Our target was a putative transcriptional regulator from Chitinophaga: MVSLSPGILLIADPFLKDQNFARTVVLLCEHQEDKGSFGFVINKVFDQHLNDLVPEVLINDIKIYYGGPVQIDTIHFIHQQPELIRGGFEISQGVYWGGEFDQVVSLINSGRLDLNKIKFFIGYSGWSGGQLENELNDKSWILSESNVPLVFEEKEQNIWPQALKNLGSNFAIMANFPIDPLLN

The binder began as this nanobody: QVQLQESGGGLVQAGGSLRLSCAASGHLVFIHTMGWFRQAPGKEREFVGAINWKGGSTSYADSVKDRFTISRDNAKNTVYLEMNNLKPEDTAVYYCAAERRIDIIGGPSVTKDYWGQGTQVTVSS

Folding the sequences together gives this model.
Amino acid sequence: MVSLSPGILLIADPFLKDQNFARTVVLLCEHQEDKGSFGFVINKVFDQHLNDLVPEVLINDIKIYYGGPVQIDTIHFIHQQPELIRGGFEISQGVYWGGEFDQVVSLINSGRLDLNKIKFFIGYSGWSGGQLENELNDKSWILSESNVPLVFEEKEQNIWPQALKNLGSNFAIMANFPIDPLLN
Amino acid sequence: QVQLQESGGGLVQAGGSLRLSCAASGHLVFIHTMGWFRQAPGKEREFVGAINWKGGSTSYADSVKDRFTISRDNAKNTVYLEMNNLKPEDTAVYYCAAERRIDIIGGPSVTKDYWGQGTQVTVSS
Repeated sequence: MVSLSPGILLIADPFLKDQNFARTVVLLCEHQEDKGSFGFVINKVFDQHLNDLVPEVLINDIKIYYGGPVQIDTIHFIHQQPELIRGGFEISQGVYWGGEFDQVVSLINSGRLDLNKIKFFIGYSGWSGGQLENELNDKSWILSESNVPLVFEEKEQNIWPQALKNLGSNFAIMANFPIDPLLN
Repeated sequence: QVQLQESGGGLVQAGGSLRLSCAASGHLVFIHTMGWFRQAPGKEREFVGAINWKGGSTSYADSVKDRFTISRDNAKNTVYLEMNNLKPEDTAVYYCAAERRIDIIGGPSVTKDYWGQGTQVTVSS
């Protein structure tokens, strides 16, 4: 049984209609039942790259993901290289949120950062106290244990169906459900 | 890229009114503030007024505070400058400007200013 805790995945139910979250997977970064939660949608690519927003980054093909509707003017990142990037907050099992961004820029520009171990977001997803629990009771989300390779290494379009398939055959059938035309 | 296009300038008698428009296009999600500057011949460009994109709060230079009003039409991505009780001293090229701002966790914000080409306002005595 999977419970709400940092590092788990929230997998959108196939019938979830909210345009911000339909067919998404959220990496939960913080959860407190009475104070709320936040996380990042990991499979919605933003239409600009990192250097389009941050010109001092010299590599021009680094993706940014749309992390959610809250504070869409703010860049966040998660990474697995705390030996290179100081600061930040450990989410779970070697995955960190944030850190000193000037170190990130320097490492990218010198080719010393493993780009498969870092992911950038614009905005985040937030829940007030009790809200995420209510959404679970309403069956909006399917919970999955941590899956670090899925977060960092899987192609965006495959993340949602692969997350369902990883839960077993009953959920794998859900990965093939058609997209709701009303959301389109 | 953000593009700004002013319109509405022209010749007006002292005491008259004009409404300037600035239509914004391109990647607008990061625009924090839009506003107006003006430059009279032989003078430096000066601030006229601005409006915050989200909260809608406005600010004005003292010289125009009771005569000029800035508003925004969100559906058209357009900012307006209503200029009333115009004086010959208001004669200038009026420029629309926008400030793009992106905050970064763990680092300083990244900002960039965008400017329109300007529209001439001439106030005859």

The site combined a strand carrying target Ile75 and His76, hydrophobic residues such as Phe46, Leu53, Trp97 and Phe101, and the acidic Asp47 and Asp73. The nanobody met it mainly through its CDR1 and CDR3 loops. Numbering runs sequentially along each chain rather than by an antibody scheme.

Every structure and verdict here came from computed predictions, with no affinity measured. Each candidate was compared with the best design up to that point, which I'll call the parent sequence.

## Candidate 1: Position 106

We began with G106Q in CDR3, where the glycine made a backbone-to-backbone hydrogen bond with target Phe101. What happened to predicted binding was that it went down, so the parent sequence stayed.

The glutamine bonded to the backbone of target Gly99 instead, and binder Ile105 shifted from target Thr74 to Trp97. Adding a side chain probably disturbed a close backbone fit.

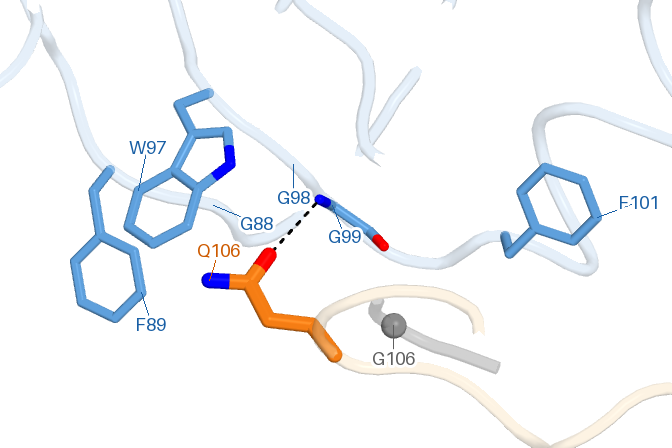
G106Q is shown near target Trp97, Gly99 and Phe101, with the old side chain gray, the new one orange and target residues blue. These views use one predicted model apiece and draw its polar contacts as dashes; the description keeps to bonds found in a majority of the models.

## Candidate 2: Position 27

H27Y replaced a CDR1 histidine that rested against target Gln48. Compared with the parent sequence, it produced tighter predicted binding and was carried forward.

The tyrosine kept that contact and also lay against target Asp47, hydrogen bonding to it. A longer ring with a polar tip seemed to suit this polar loop.

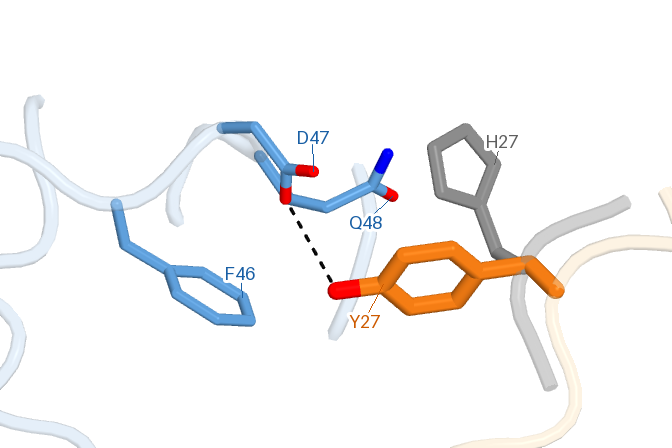
H27Y is shown beside target Phe46, Asp47 and Gln48.

## Candidate 3: Positions 27, 30, 103 and 104

Next came Y27R+F30L+D103E+I104A. Binder Tyr27 touched target Asp47 and Gln48, while binder Phe30 nestled among target Phe46, Leu53, Asp73 and Ile122. Binder Asp103 paired its backbone with target Asp73 and Ile75, and binder Ile104 touched target Val54, Ile75 and Phe101. By prediction, the set was likely a setback, and it was dropped.

The arginine formed a salt bridge with target Asp47, and the glutamate preserved the backbone bonds. But the leucine reached only target Ile122, and the alanine only Phe101. Lost hydrophobic packing was a plausible cause, though no swap was isolated.

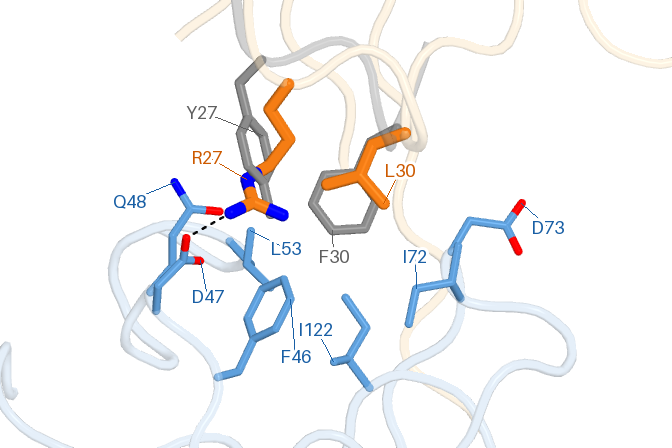
F30L and Y27R are shown with target Phe46, Asp47, Leu53 and Ile122.

## Candidate 4: Position 106

G106Y returned to the glycine bonded to target Phe101. Put simply, it made the modelled binder stick far less tightly, and it was discarded.

No reliable bound arrangement emerged, so I can't describe new contacts. Together with the glutamine result, this suggested little room here, or a backbone shape that glycine adopts most easily.

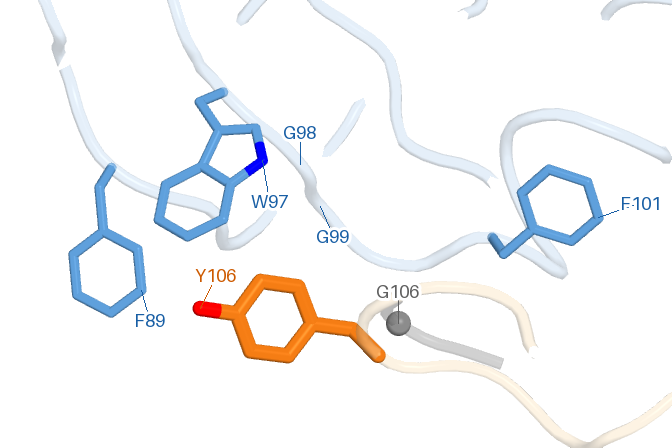
G106Y is shown near target Phe89, Trp97 and Phe101.

## Candidate 5: Position 102

I102D changed a CDR3 isoleucine lying against target Leu53 and Ile75. Predicted binding went down sharply, and the isoleucine stayed.

The binder could no longer be placed with confidence. Burying a carboxylate between hydrophobic side chains means stripping away its water with little in return, which probably explained the loss.

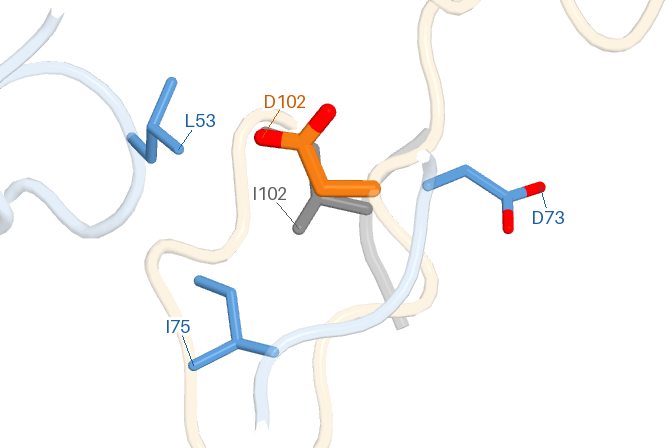
I102D, laid onto the earlier design's pose, is shown with target Leu53, Asp73 and Ile75.

## Candidate 6: Positions 27, 102, 103 and 105

Y27S+I102L+D103Q+I105L altered the tyrosine bonded to target Asp47 and the CDR3 stretch along target Asp73 to His76. Against the parent sequence, it produced much looser predicted binding and was set aside.

The pose was too uncertain to interpret. Losing the ring or the strand-favoring branched isoleucines might have mattered, but those effects couldn't be separated.

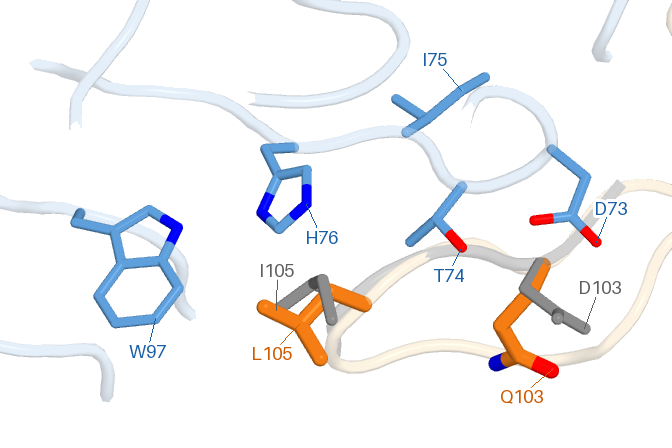
I105L and D103Q are shown along target Asp73, Thr74, Ile75 and His76.

## Candidate 7: Positions 103 and 106

D103Y+G106Q replaced the glycine bonded to target Phe101 and an aspartate that touched target Thr74 and sat near the like-charged Asp73. The computed result was likely a wash, leaving the parent sequence in place.

The tyrosine kept the backbone pairing and leaned on target Asp73 and Thr74, while the glutamine bonded to target Gly99. Since G106Q alone had hurt earlier, D103Y may have offset it by removing charge repulsion.

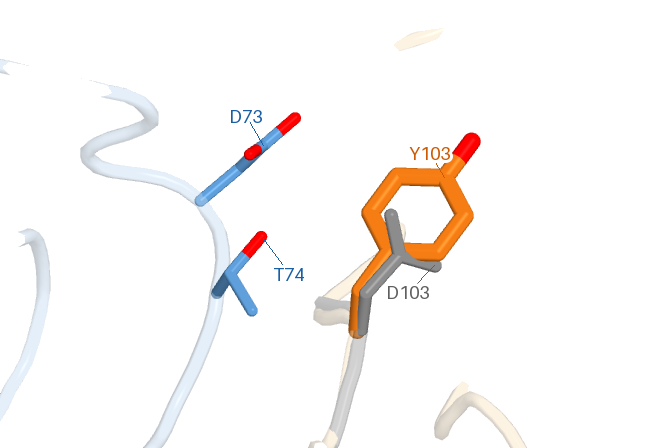
D103Y is shown beside target Asp73 and Thr74.

## Candidate 8: Position 27

Y27F removed the hydroxyl from the tyrosine that contacted target Asp47 and Gln48. Put simply, the binder was predicted to stick much less tightly, so tyrosine remained.

There was no trustworthy pose. Phenylalanine's side chain cannot hydrogen bond to the target aspartate, a likely factor. Yet the original histidine had managed without that bond, so polarity itself may have mattered, and the contacts didn't fully explain so large a drop.

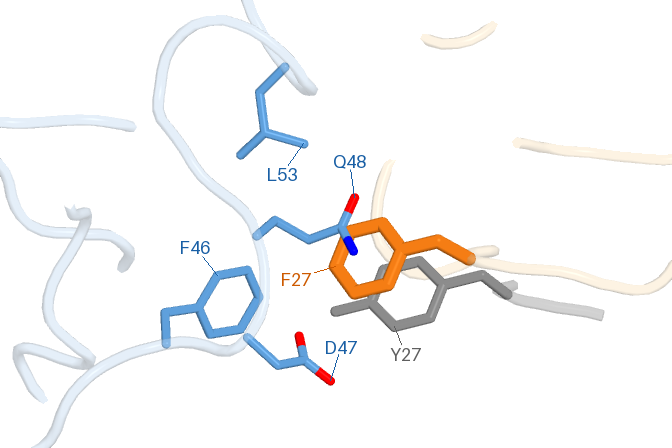
Y27F is shown with target Phe46, Asp47 and Gln48.

## Candidate 9: Positions 29, 32, 55 and 105

V29L+H32N+G55D+I105H spanned all three binding loops. Binder Val29 touched target Ile72, while binder His32 and Gly55 had no lasting contacts. Binder Ile105 touched target Thr74 and His76 and paired its backbone with Ile75. With these swaps, predicted binding went up, and this became the parent sequence.

The leucine added contact with target Phe46. The new histidine kept the backbone bond and lay against target His76 and Trp97, while the other new residues still made no steady contact. Better packing against aromatic rings may have helped, but no single swap could take credit.

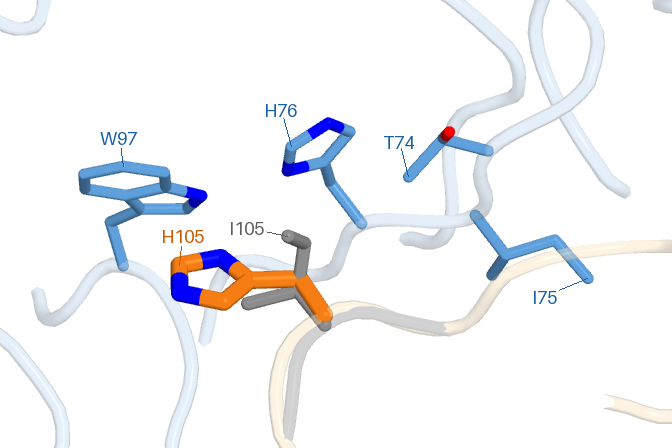
I105H is shown near target Ile75, His76 and Trp97.

## Candidate 10: Position 100

R100L replaced a CDR3 arginine that hydrogen bonded to the backbone of target Asp52 and Leu53. Relative to the parent sequence, it produced far looser computed binding and wasn't kept.

The model found no dependable placement. Leucine's side chain has no hydrogen bond donors, so the binder probably lost an anchor on that target helix.

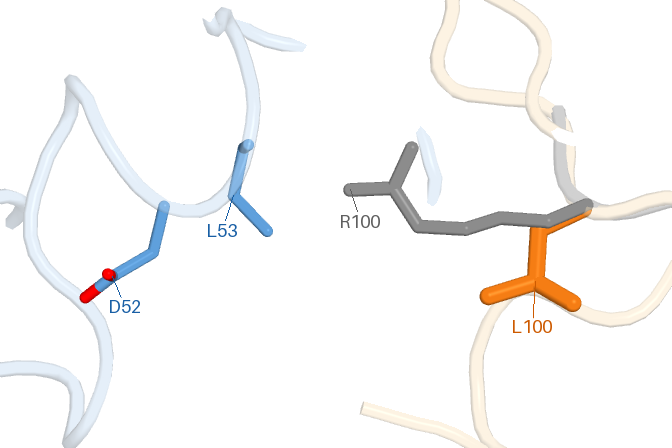
R100L is shown beside target Asp52 and Leu53.

## Candidate 11: Positions 27, 30, 104 and 106

Y27I+F30G+I104Y+G106L changed the CDR1 rings that met target Asp47 and the Phe46 patch, plus CDR3 residues contacting target Val54 and Phe101. The prediction made this a likely major setback, and it was dropped.

No clear binding pose remained. Stripping rings from one loop while crowding the other could have spoiled the fit in several ways.

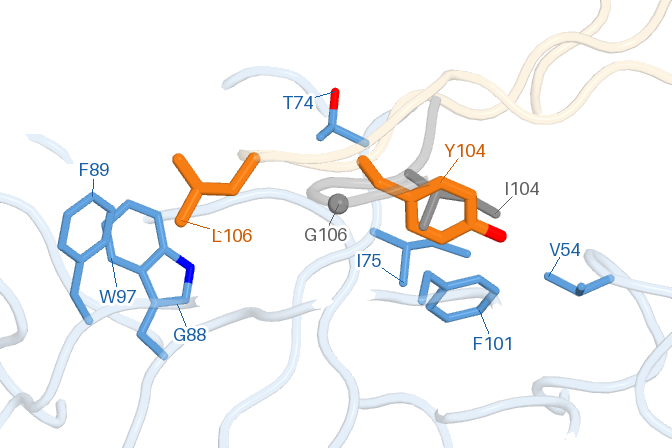
I104Y and G106L are shown with target Val54, Ile75, Trp97 and Phe101.

## Candidate 12: Positions 29 and 103

L29M+D103Y replaced the leucine against target Phe46 and Ile72 and the aspartate near target Asp73. Put simply, the pair made the modelled binder stick more tightly, and it became the parent sequence.

Methionine kept the leucine's partners. Tyrosine retained the backbone bonds and the contact with target Thr74, and now rested on Asp73 without a competing charge. That relief was a plausible reason, consistent with candidate 7, although D103Y was never tested alone.

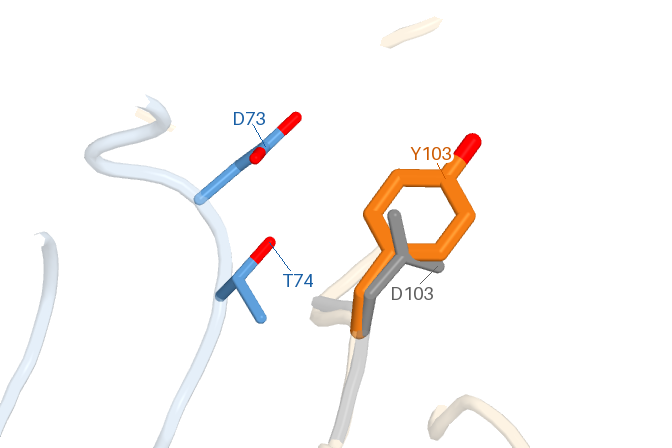
D103Y is shown with target Asp73 and Thr74.

## Candidate 13: Positions 54, 105, 107 and 110

Then came K54H+H105N+G107L+V110H. Binder Lys54, in CDR2, formed a salt bridge with target Asp73. In CDR3, the histidine met target His76 and Trp97, the glycine grazed target Phe101, and the valine touched target Val54. Predicted binding fell steeply, and the parent sequence stood.

The pose became unreliable. Losing the salt bridge or the packing could have contributed, as could new bulk at binder position 107.

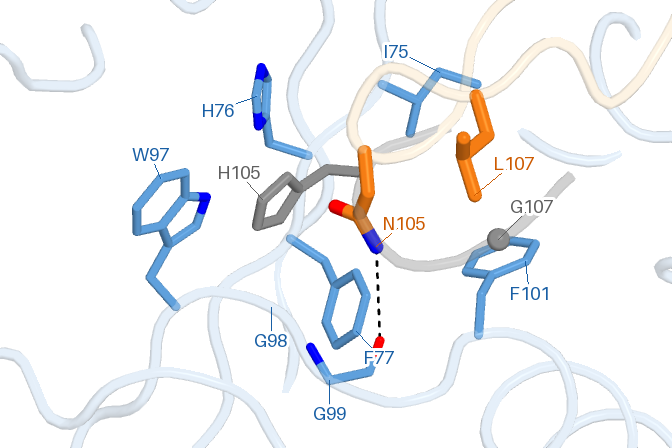
H105N and G107L are shown near target His76, Trp97 and Phe101.

## Candidate 14: Position 110

V110G removed the side chain resting on target Val54. Compared with the parent sequence, it produced much looser predicted binding, so valine stayed.

Glycine made no consistent target contact. The lost hydrophobic packing, perhaps along with a floppier CDR3, was the likely cost.

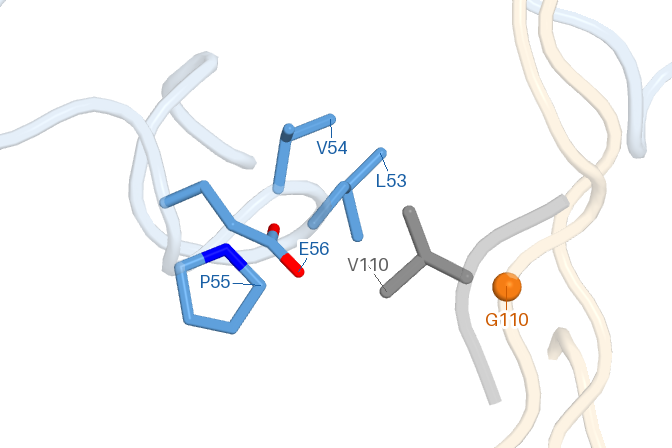
V110G is shown beside target Leu53, Val54 and Pro55.

## Candidate 15: Positions 29 and 103

M29V+Y103W changed the methionine against target Phe46 and Ile72 and the tyrosine against target Asp73 and Thr74. This was likely a setback for predicted binding, and it wasn't adopted.

Tryptophan reproduced the tyrosine's contacts, whereas valine lost target Phe46 and only brushed Ile72. That pointed toward valine's shorter reach, without ruling out a cost from tryptophan.

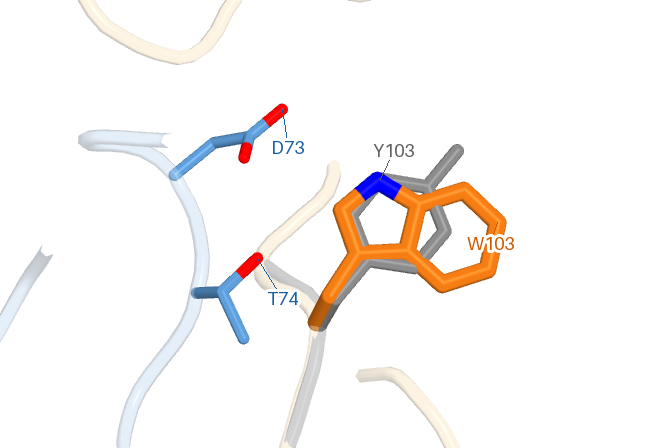
Y103W is shown beside target Asp73 and Thr74.

## What the target favored

The best design was candidate 12: QVQLQESGGGLVQAGGSLRLSCAASGYLMFINTMGWFRQAPGKEREFVGAINWKDGSTSYADSVKDRFTISRDNAKNTVYLEMNNLKPEDTAVYYCAAERRIYIHGGPSVTKDYWGQGTQVTVSS

It carried H27Y+V29M+H32N+G55D+D103Y+I105H and was predicted to bind far better than the start, with a confidently modelled interface.

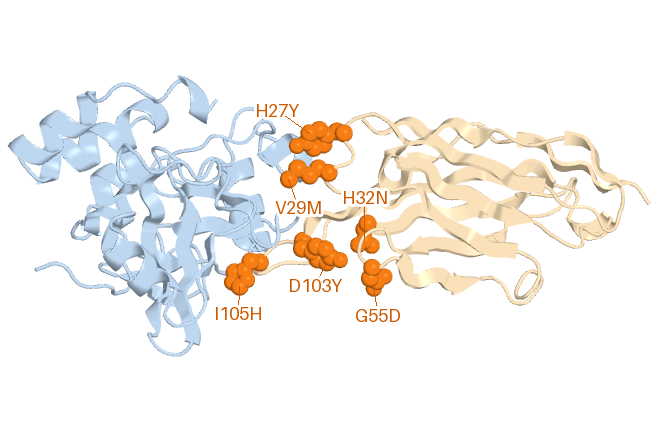
The whole final complex is shown with the target pale blue, the binder pale orange and side chains that differ from the start as orange spheres.

So what should you take away? The predictions favored a CDR3 whose backbone paired with target Asp73, Ile75 and Phe101, supported by hydrophobic binder residues Ile102, Ile104 and Val110. They favored Arg100 for hydrogen bonding and glycine at binder position 106. Neutral Tyr103 and His105 did well in combinations, and binder Lys54 kept its salt bridge to target Asp73.

In CDR1, they favored a polar-tipped ring at 27 and, less certainly, a long hydrophobic side chain at 29 and phenylalanine at 30. The binder changes they most clearly warned against were negative charge at 102, bulk at 106, and loss of the hydroxyl at 27, the donors at 100 or the side chain at 110.